# Side-chain swaps in a nanobody against an HPr family protein

The target is a phosphotransferase system HPr family protein from Lachnospiraceae.

Target sequence: MEKQVVVGSSSGTYPKPISLLVQTASRFDSSIYLQKGSQTINVKSIVGVLGICLKSGDEITLYTSGRDEENALNRIEGFLSKM

Starting nanobody, numbered sequentially rather than by an antibody scheme: QVQLVESGGGLVQTGGSLRLSCAASGRTFSLNFMGWFRQAPGKEREFVSSILLEEGIRFYANSVKGRFTISRDNAKNTVYLQMNSLKAEDTAVYYCAASLGENLNKDDEDEYDYWGQGTQVTVSS

Backbone model:
């Protein structure tokens, strides 16, 4: 599955930690990839997620592939929309 | 070690089609991305297309989008580049490249671990 997402910000007092994104993604069986510009990263990789430097307002594309791909897409989109 | 061997290059008229193949051999189970670059005379080598071998997710340079299609075989050891509606500016040496990395900046040649020898594509009118 594929979806364009605009990275948002949390309305709370804390931005969500990147480690929580990786932990959340890692609970899914499906592969989860994120493209920003020329970079494609595995969302289950802390090195990749840190290196792509996600910021509020970034336009990215999510890709999911596997048994739980729809649930993975919805959950990670929800996370990224309110970082 | 991985070896990449390209084939399918040649001479074709403007508007024609060619299909390039890249066969990977050796320790291919560790490859994550495969793709194509090209280099025209006097120019820097440029990204053309790539594919995530397991997921089948495909990426294209803007200059080839809609005309070129990347694909892979069932064993995910061979990738293909179907080139349609060829133009003179598509004339170049086409290189197969492969990456072991979990992540990839598709435009950065240094992130590709293995390279083929190249195959010449010449588009004439």
């Amino acid at each position: 599955m594929e979806k364009q997402v605009v990275v948002g910000s949390s309305s709370g007092t804390y931005p969500k930690p990147i480690s929580l994104l990786v932990q959340t993604a890692s609970r899914f069986d499906s592969s989860i990839y994120l493209q920003k510009g020329s970079q494609t990263i595995n969302v289950k990789s802390i090195v990749g997620v840190l290196g792509i430097c996600l910021k509020s307002g970034d336009e990215i594309t999510l890709y999911t592939s596997g048994r739980d791909e729809e649930n993975a897409l919805n959950r990670i989109e929800g996370f990224l929309s309110k970082m | 070690q991985v070896q990449l061997v390209e084939s399918g290059g040649g001479l074709v008229q403007t508007g024609g089609s060619l299909r390039l193949s890249c066969a990977a051999s050796g320790r291919t189970f560790s490859l994550n991305f495969m793709g194509w670059f090209r280099q025209a005379p006097g120019k820097e080598r440029e990204f053309v297309s790539s594919i995530l071998l397991e997921e089948g997710i495909r990426f294209y340079a803007n200059s080839v989008k809609g005309r070129f299609t990347i694909s892979r075989d069932n064993a995910k050891n061979t990738v293909y580049l179907q080139m349609n509606s060829l133009k003179a500016e598509d004339t170049a040496v086409y290189y197969c490249a492969a990456s072991l990395g979990e992540n990839l900046n598709k435009d950065d040649e240094d992130e590709y671990d293995y390279w083929g020898q190249g195959t010449q594509v010449t588009v004439s009118s």

All structures and binding outcomes here come from computed models of the complex, not from measurements.

## Variant 1: F59->W + K106->F

The F59->W + K106->F mutant should bind the target far less avidly than the starting design. Before the swaps, F59 in CDR2 rests against target Q35, T40 and Y63, while K106 in CDR3 shares a backbone hydrogen bond with target S38. The variant has no reliably predicted pose, so the loss cannot be traced to either new ring. The starting design is kept.

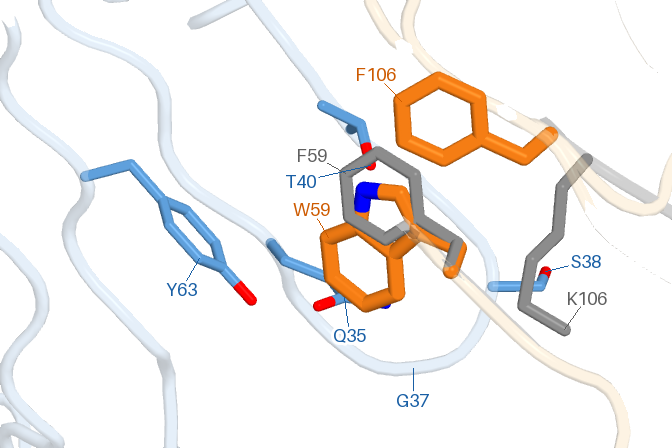
F59->W + K106->F overlaid on the earlier pose, with old side chains gray, new ones orange, and target Q35, S38, T40 and Y63 blue. Here and below, any dashes link polar atoms that lie close in one sampled model; only those that persist from model to model count as bonds in the text.

## Variant 2: E55->H + E102->K + L104->S

In the prediction, E55->H + E102->K + L104->S appears to impair binding severely. E55 in CDR2 originally hydrogen-bonds to target S31. In CDR3, E102 touches target N42, and L104 pairs its backbone with that of target T40. The swaps remove two negative charges and add a positive one, but the model is too uncertain to show which change matters. None is retained.

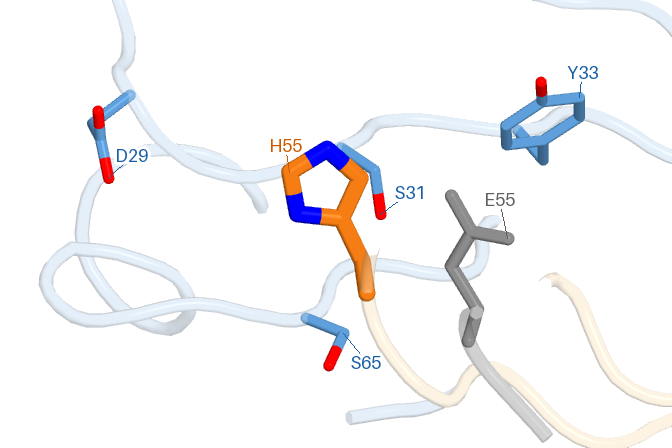
E55->H beside target D29, S31, Y33 and S65.

## Variant 3: E54->K + G101->R

Against the starting design, E54->K + G101->R likely wins on predicted binding. Neither position 54 in CDR2 nor 101 in CDR3 touches the target consistently, before or after, and binder E55 stops packing against target S65. The contacts therefore do not explain the gain, although added positive charge or a less flexible CDR3 might. Both swaps are carried forward.

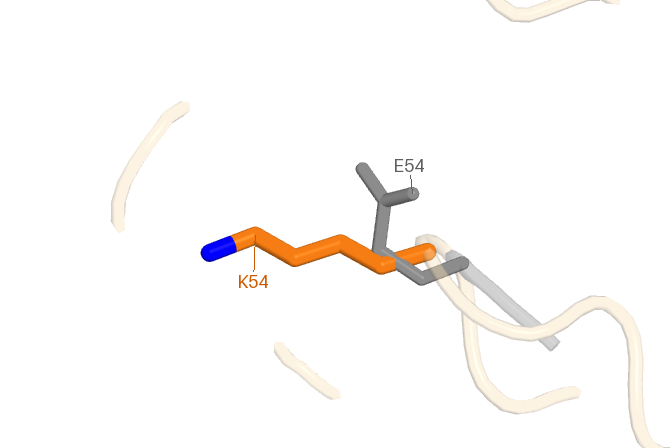
E54->K, with no target residue near enough to draw.

## Variant 4: L104->P

As a variant of the best design so far, L104->P is predicted to be a much weaker binder, and it is dropped. L104 joins CDR3 to target T40 through a main-chain hydrogen bond. Proline lacks an amide hydrogen and restricts backbone angles, so it plausibly disrupts this pairing, though no dependable pose emerges to confirm that.

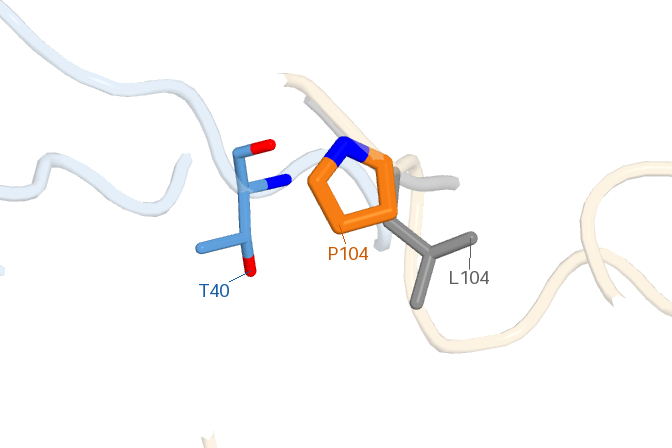
L104->P overlaid on the earlier pose, beside target T40.

## Variant 5: F59->W

Taken alone, F59->W impairs predicted binding. Tryptophan preserves the packing against target T40 and Y63 and adds hydrogen bonds to target Q35 and Y63. However, binder F33 loses its contact with target T40, as does binder E55 with target Y33. The larger ring may cost its neighbors more than it contributes in this setting, and F59 stays.

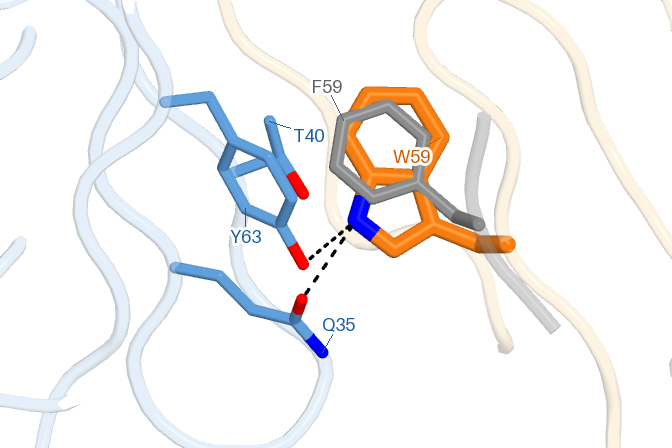
F59->W among target Q35, T40 and Y63.

## Variant 6: L52->P + I57->Y

When introduced into this binder, L52->P + I57->Y greatly weakens computed binding. Both original CDR2 side chains lie against target Y33, and I57 also meets target Y63, a natural match of aliphatic groups to aromatic rings. Proline could distort the loop or tyrosine could crowd the patch, but the variant cannot be placed with confidence. Both swaps are discarded.

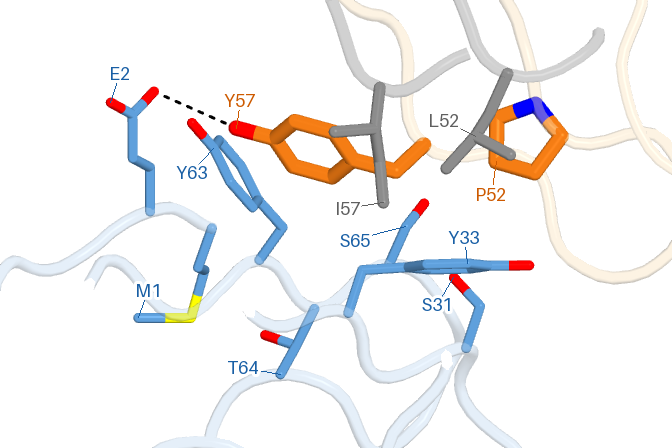
L52->P + I57->Y near target S31, Y33, Y63 and S65.

## Variant 7: L104->I

The L104->I mutant is expected to bind less avidly than the best design so far. Its backbone hydrogen bond to target T40 survives, but binder E55 loses its bond to target S31. Isoleucine branches closer to the backbone and may shift how the nanobody sits, which suggests that side-chain shape matters even where the main chain makes the contact. Leucine is kept.

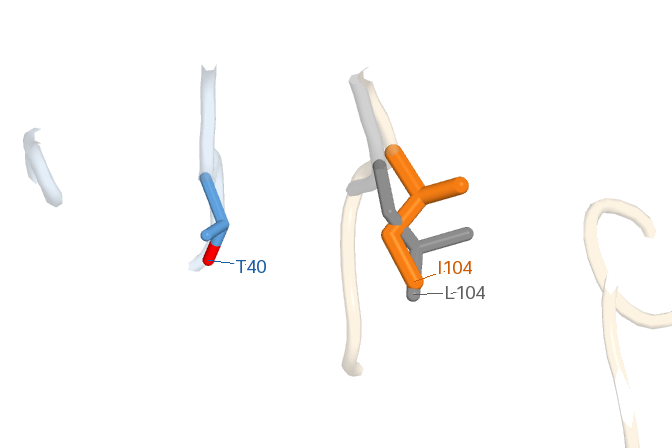
L104->I next to target T40.

## Variant 8: E55->H + N105->I

E55->H + N105->I appears to weaken modelled binding sharply. H55 still touches target S31, and I105 in CDR3 still touches target S38, but each loses its hydrogen bond to that serine. Position 105 also leaves target Q39. New bonds from binder K106 to the target G37 backbone and from binder D107 to target S38 do not compensate. Either lost serine bond could be responsible, and neither swap is adopted.

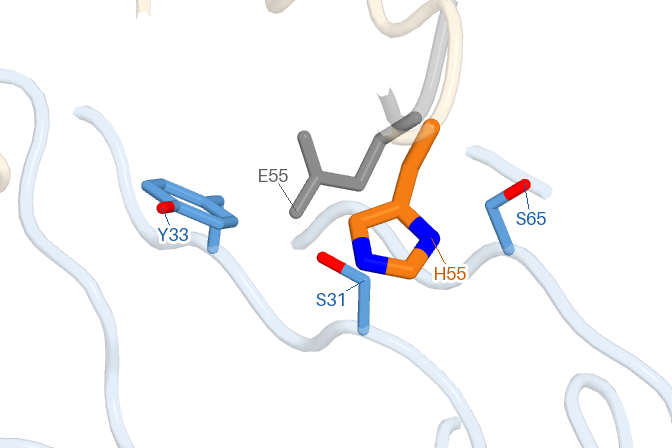
E55->H with target S31, Y33 and S65.

## Variant 9: F33->R + F59->W + K106->F

Against the best design so far, F33->R + F59->W + K106->F likely comes out ahead on predicted binding. In CDR1, R33 hydrogen-bonds to target T40, which phenylalanine only touched. W59 bonds to target Q35 and Y63, while F106 keeps the backbone pairing with target S38 and extends its packing to target Q35 and T40. Binder L104 and D107 also gain hydrogen bonds, to target T40 and S38 respectively.

All three swaps are carried forward. W59 and F106 fared badly together in variant 1, so their value seems to depend on context. R33 is a plausible partner, but K54 and R101 were also absent then.

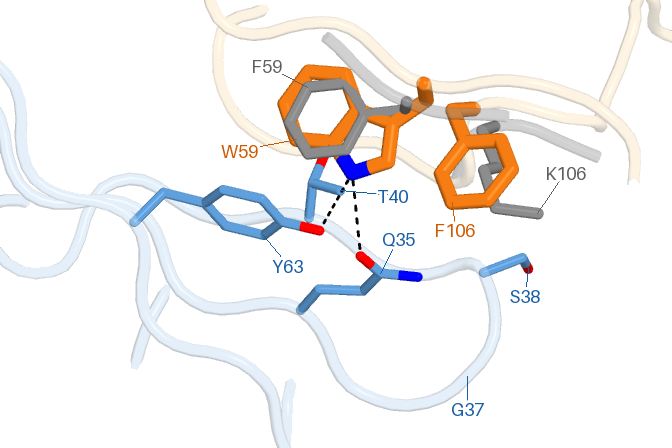
F59->W + K106->F with target Q35, G37, S38, T40 and Y63.

## Variant 10: R33->M + N103->D + L104->I

With R33->M + N103->D + L104->I, the nanobody is predicted to be a far weaker binder. Methionine cannot replace arginine as a hydrogen-bond donor to target T40, and aspartate puts a charge where N103 in CDR3 bonds to target S45 and the target N42 backbone. L104->I was already unfavorable alone. Without a trustworthy pose these effects cannot be separated, and the set is dropped.

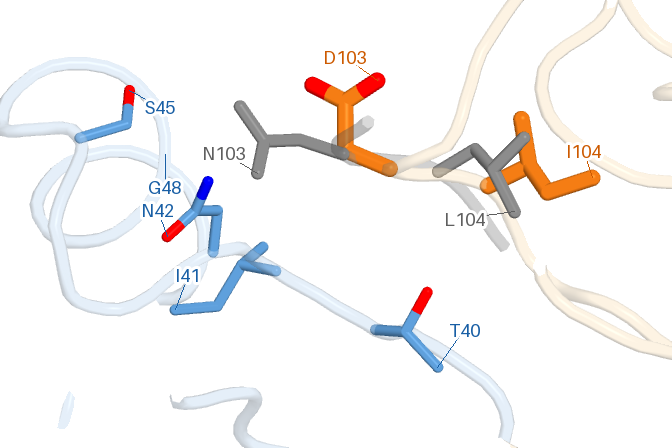
N103->D + L104->I near target T40, I41, N42, S45 and G48.

## Variant 11: N103->D

By itself, N103->D severely impairs predicted binding. Aspartate keeps the contact with target I41 and the bond to the target N42 backbone, but loses target S45 and G48. New hydrogen bonds from binder E55 and E102 to target Y33 do not rescue it. Because asparagine and aspartate are nearly the same size, the site probably needs a neutral amide that can donate hydrogen bonds. N103 stays.

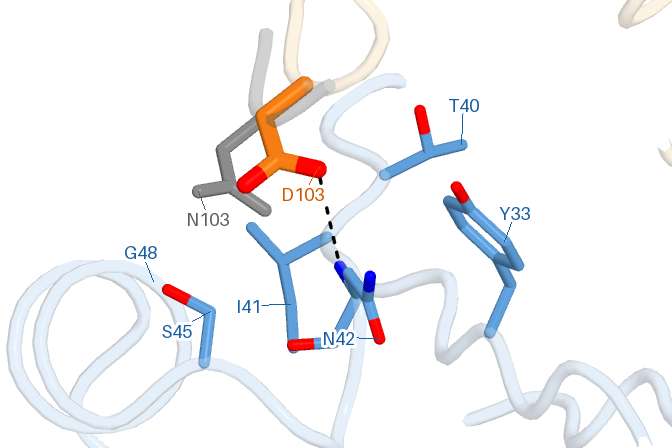
N103->D with target Y33, I41, N42, S45 and G48.

## Variant 12: D107->T

When introduced into CDR3, D107->T improves computed binding and is carried forward. Threonine packs against target S38 where aspartate formed a hydrogen bond. Elsewhere, binder N32 gains a hydrogen bond to target Y33, while binder N105 and F106 lose touch with target Q39 and Q35 respectively. A neutral side chain may be cheaper to shield from water here, or the benefit may lie in the new CDR1 contact.

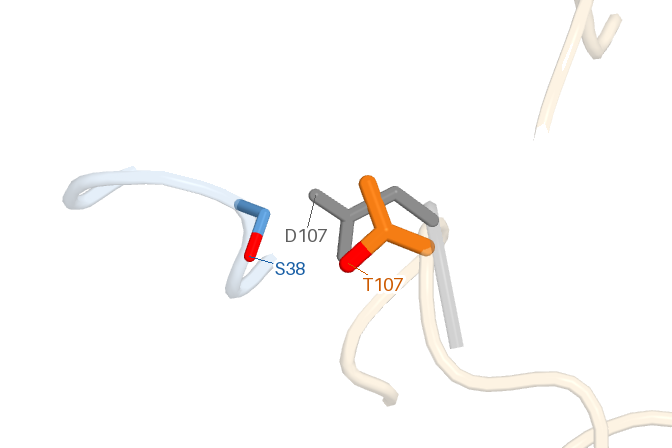
D107->T beside target S38.

## Variant 13: F106->M

The F106->M mutant is expected to bind about as well as the best design so far. Methionine retains the backbone bond and packing with target S38 but no longer reaches target T40, while binder E55 gains a backbone hydrogen bond to target S65. An aromatic ring thus seems dispensable at 106. With no clear gain, F106 remains.

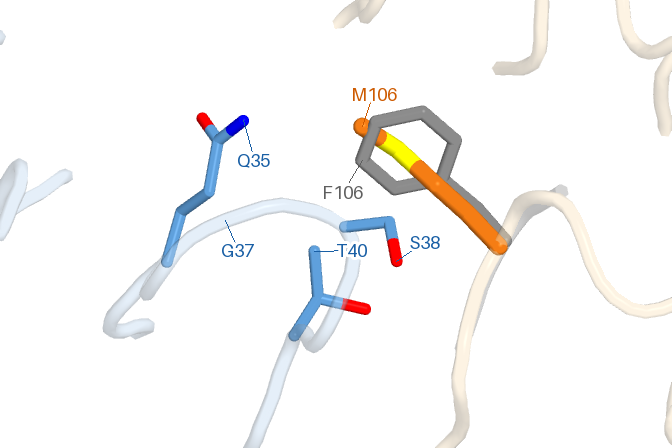
F106->M near target Q35, G37, S38 and T40.

## Variant 14: E102->W

E102->W appears to impair modelled binding heavily, so glutamate is kept. E102 both touches and hydrogen-bonds to target N42, whose amide is a good partner for a carboxylate. A bulky indole cannot accept hydrogen bonds in the same way and may not fit, although the variant's placement is too uncertain to tell.

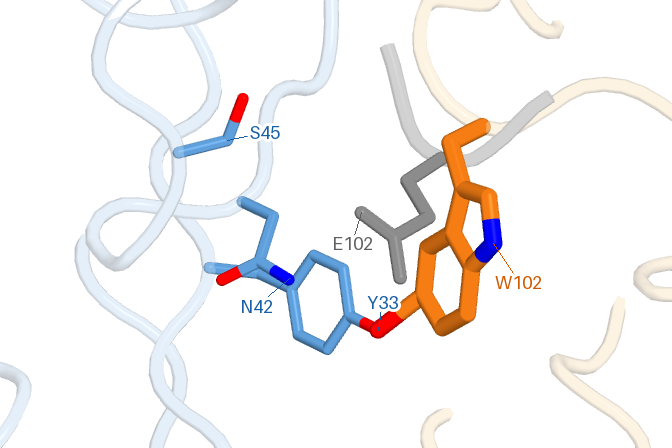
E102->W with target Y33, N42 and S45.

## Variant 15: E102->D + L104->N

Against the best design so far, E102->D + L104->N likely loses on predicted binding by a wide margin. Aspartate keeps the charge but may be too short to reach target N42. Asparagine may unsettle the stretch of backbone that pairs with target T40. The model settles on no convincing arrangement, leaving both explanations open, and the pair is set aside.

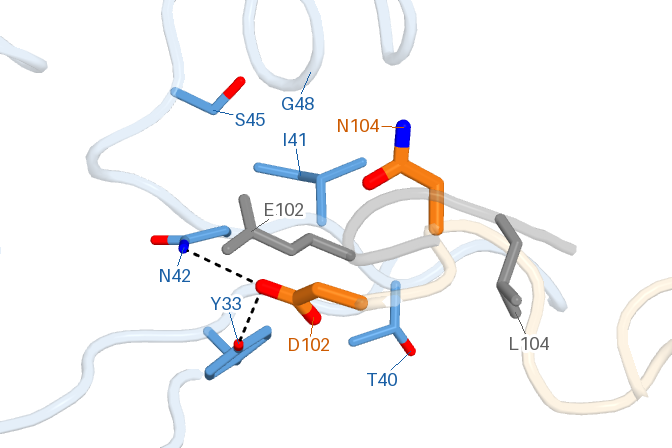
E102->D + L104->N near target Y33, T40, N42 and S45.

## Variant 16: E55->Y

As a variant of the best design so far, E55->Y is a much weaker binder in the model. Tyrosine lies against target S31 and Y33 and makes a backbone hydrogen bond to target S65, but the bond to target S31 disappears. So does the bond from binder N32 to target Y33. The added ring surface seems a poor exchange for these polar links, and E55 stays.

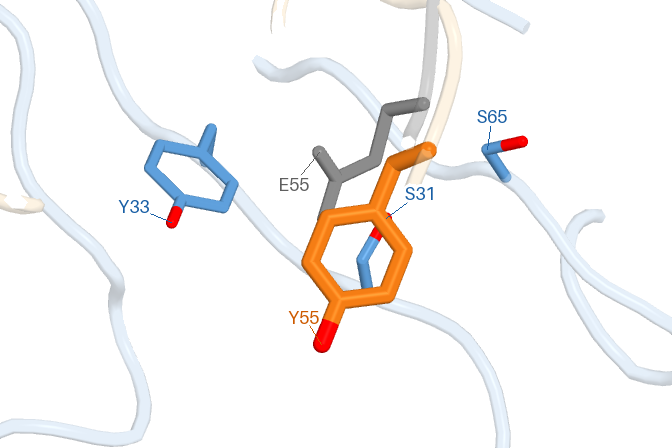
E55->Y among target S31, Y33 and S65.

## Variant 17: E55->L + I57->T + F106->Y

Together, E55->L + I57->T + F106->Y reduce predicted binding. L55 packs against target Y33, Y63 and S65 but cannot hydrogen-bond to target S31. T57 still meets target Y63, and Y106 adds a bond to target Q35. Binder N32, W59 and L104 each lose a hydrogen bond, to target Y33, Y63 and T40 respectively. The result fits a preference for glutamate at 55 without isolating it, and no swap is kept.

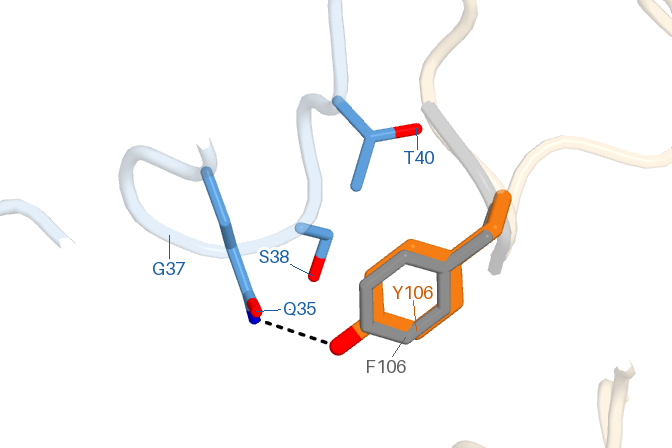
F106->Y beside target Q35, G37, S38 and T40.

## Variant 18: K54->E + W59->F + T107->D

When introduced into this binder, K54->E + W59->F + T107->D greatly impairs predicted binding. Each swap restores a starting residue. F59 lacks tryptophan's hydrogen bonds to target Q35 and Y63, D107 regains its bond to target S38, and E54 makes no stable contact where lysine grazed target S31. Both the lost bonds and the added negative charge may contribute, and the reversions are rejected.

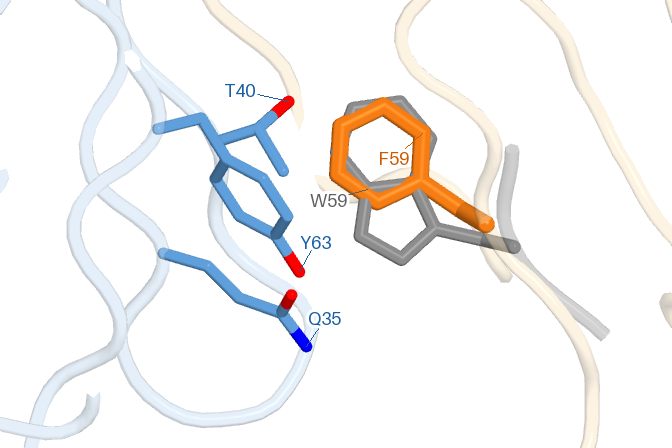
W59->F with target Q35, T40 and Y63.

## E54->K + G101->R + F33->R + F59->W + K106->F + D107->T

The best design overall is variant 12, which carries these six swaps. It is predicted to bind far better than the starting nanobody, and its interface is modelled with confidence.

Final sequence: QVQLVESGGGLVQTGGSLRLSCAASGRTFSLNRMGWFRQAPGKEREFVSSILLKEGIRWYANSVKGRFTISRDNAKNTVYLQMNSLKAEDTAVYYCAASLRENLNFTDEDEYDYWGQGTQVTVSS

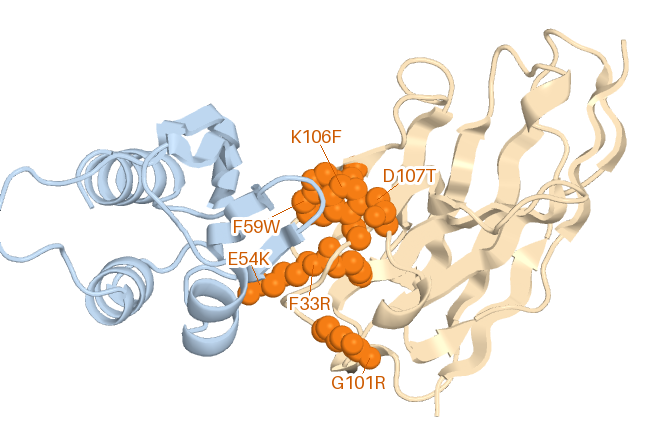
The final complex, with the target pale blue, the binder pale orange, and side chains that differ from the start as orange spheres.

## What this target wants from a binder

The predictions favor a CDR3 that runs along target residues S38 to N42, with binder positions 104 and 106 pairing backbone to backbone with target T40 and S38. The preferred CDR3 residues are glutamate at 102, asparagine at 103, leucine at 104, probably asparagine at 105, and threonine over aspartate at 107. Position 106 accepts phenylalanine or methionine.

In the other loops, the favored design sets aliphatic L52 and I57 against target Y33 and Y63. Hydrogen bonds accompany this packing: binder N32 to target Y33, binder R33 to target T40, binder E55 to target S31, and binder W59 to target Q35 and Y63. R33, W59 and F106 are supported as a group, as are K54 and R101, and W59 alone was unfavorable.

The models argue against proline or isoleucine at binder position 104, aspartate at 103 and tryptophan at 102. They also disfavor the L52->P + I57->Y pair and every variant tried that replaces E55. New hydrogen bonds appear in several designs predicted to be weaker, so each gain has to be weighed against the contacts lost elsewhere.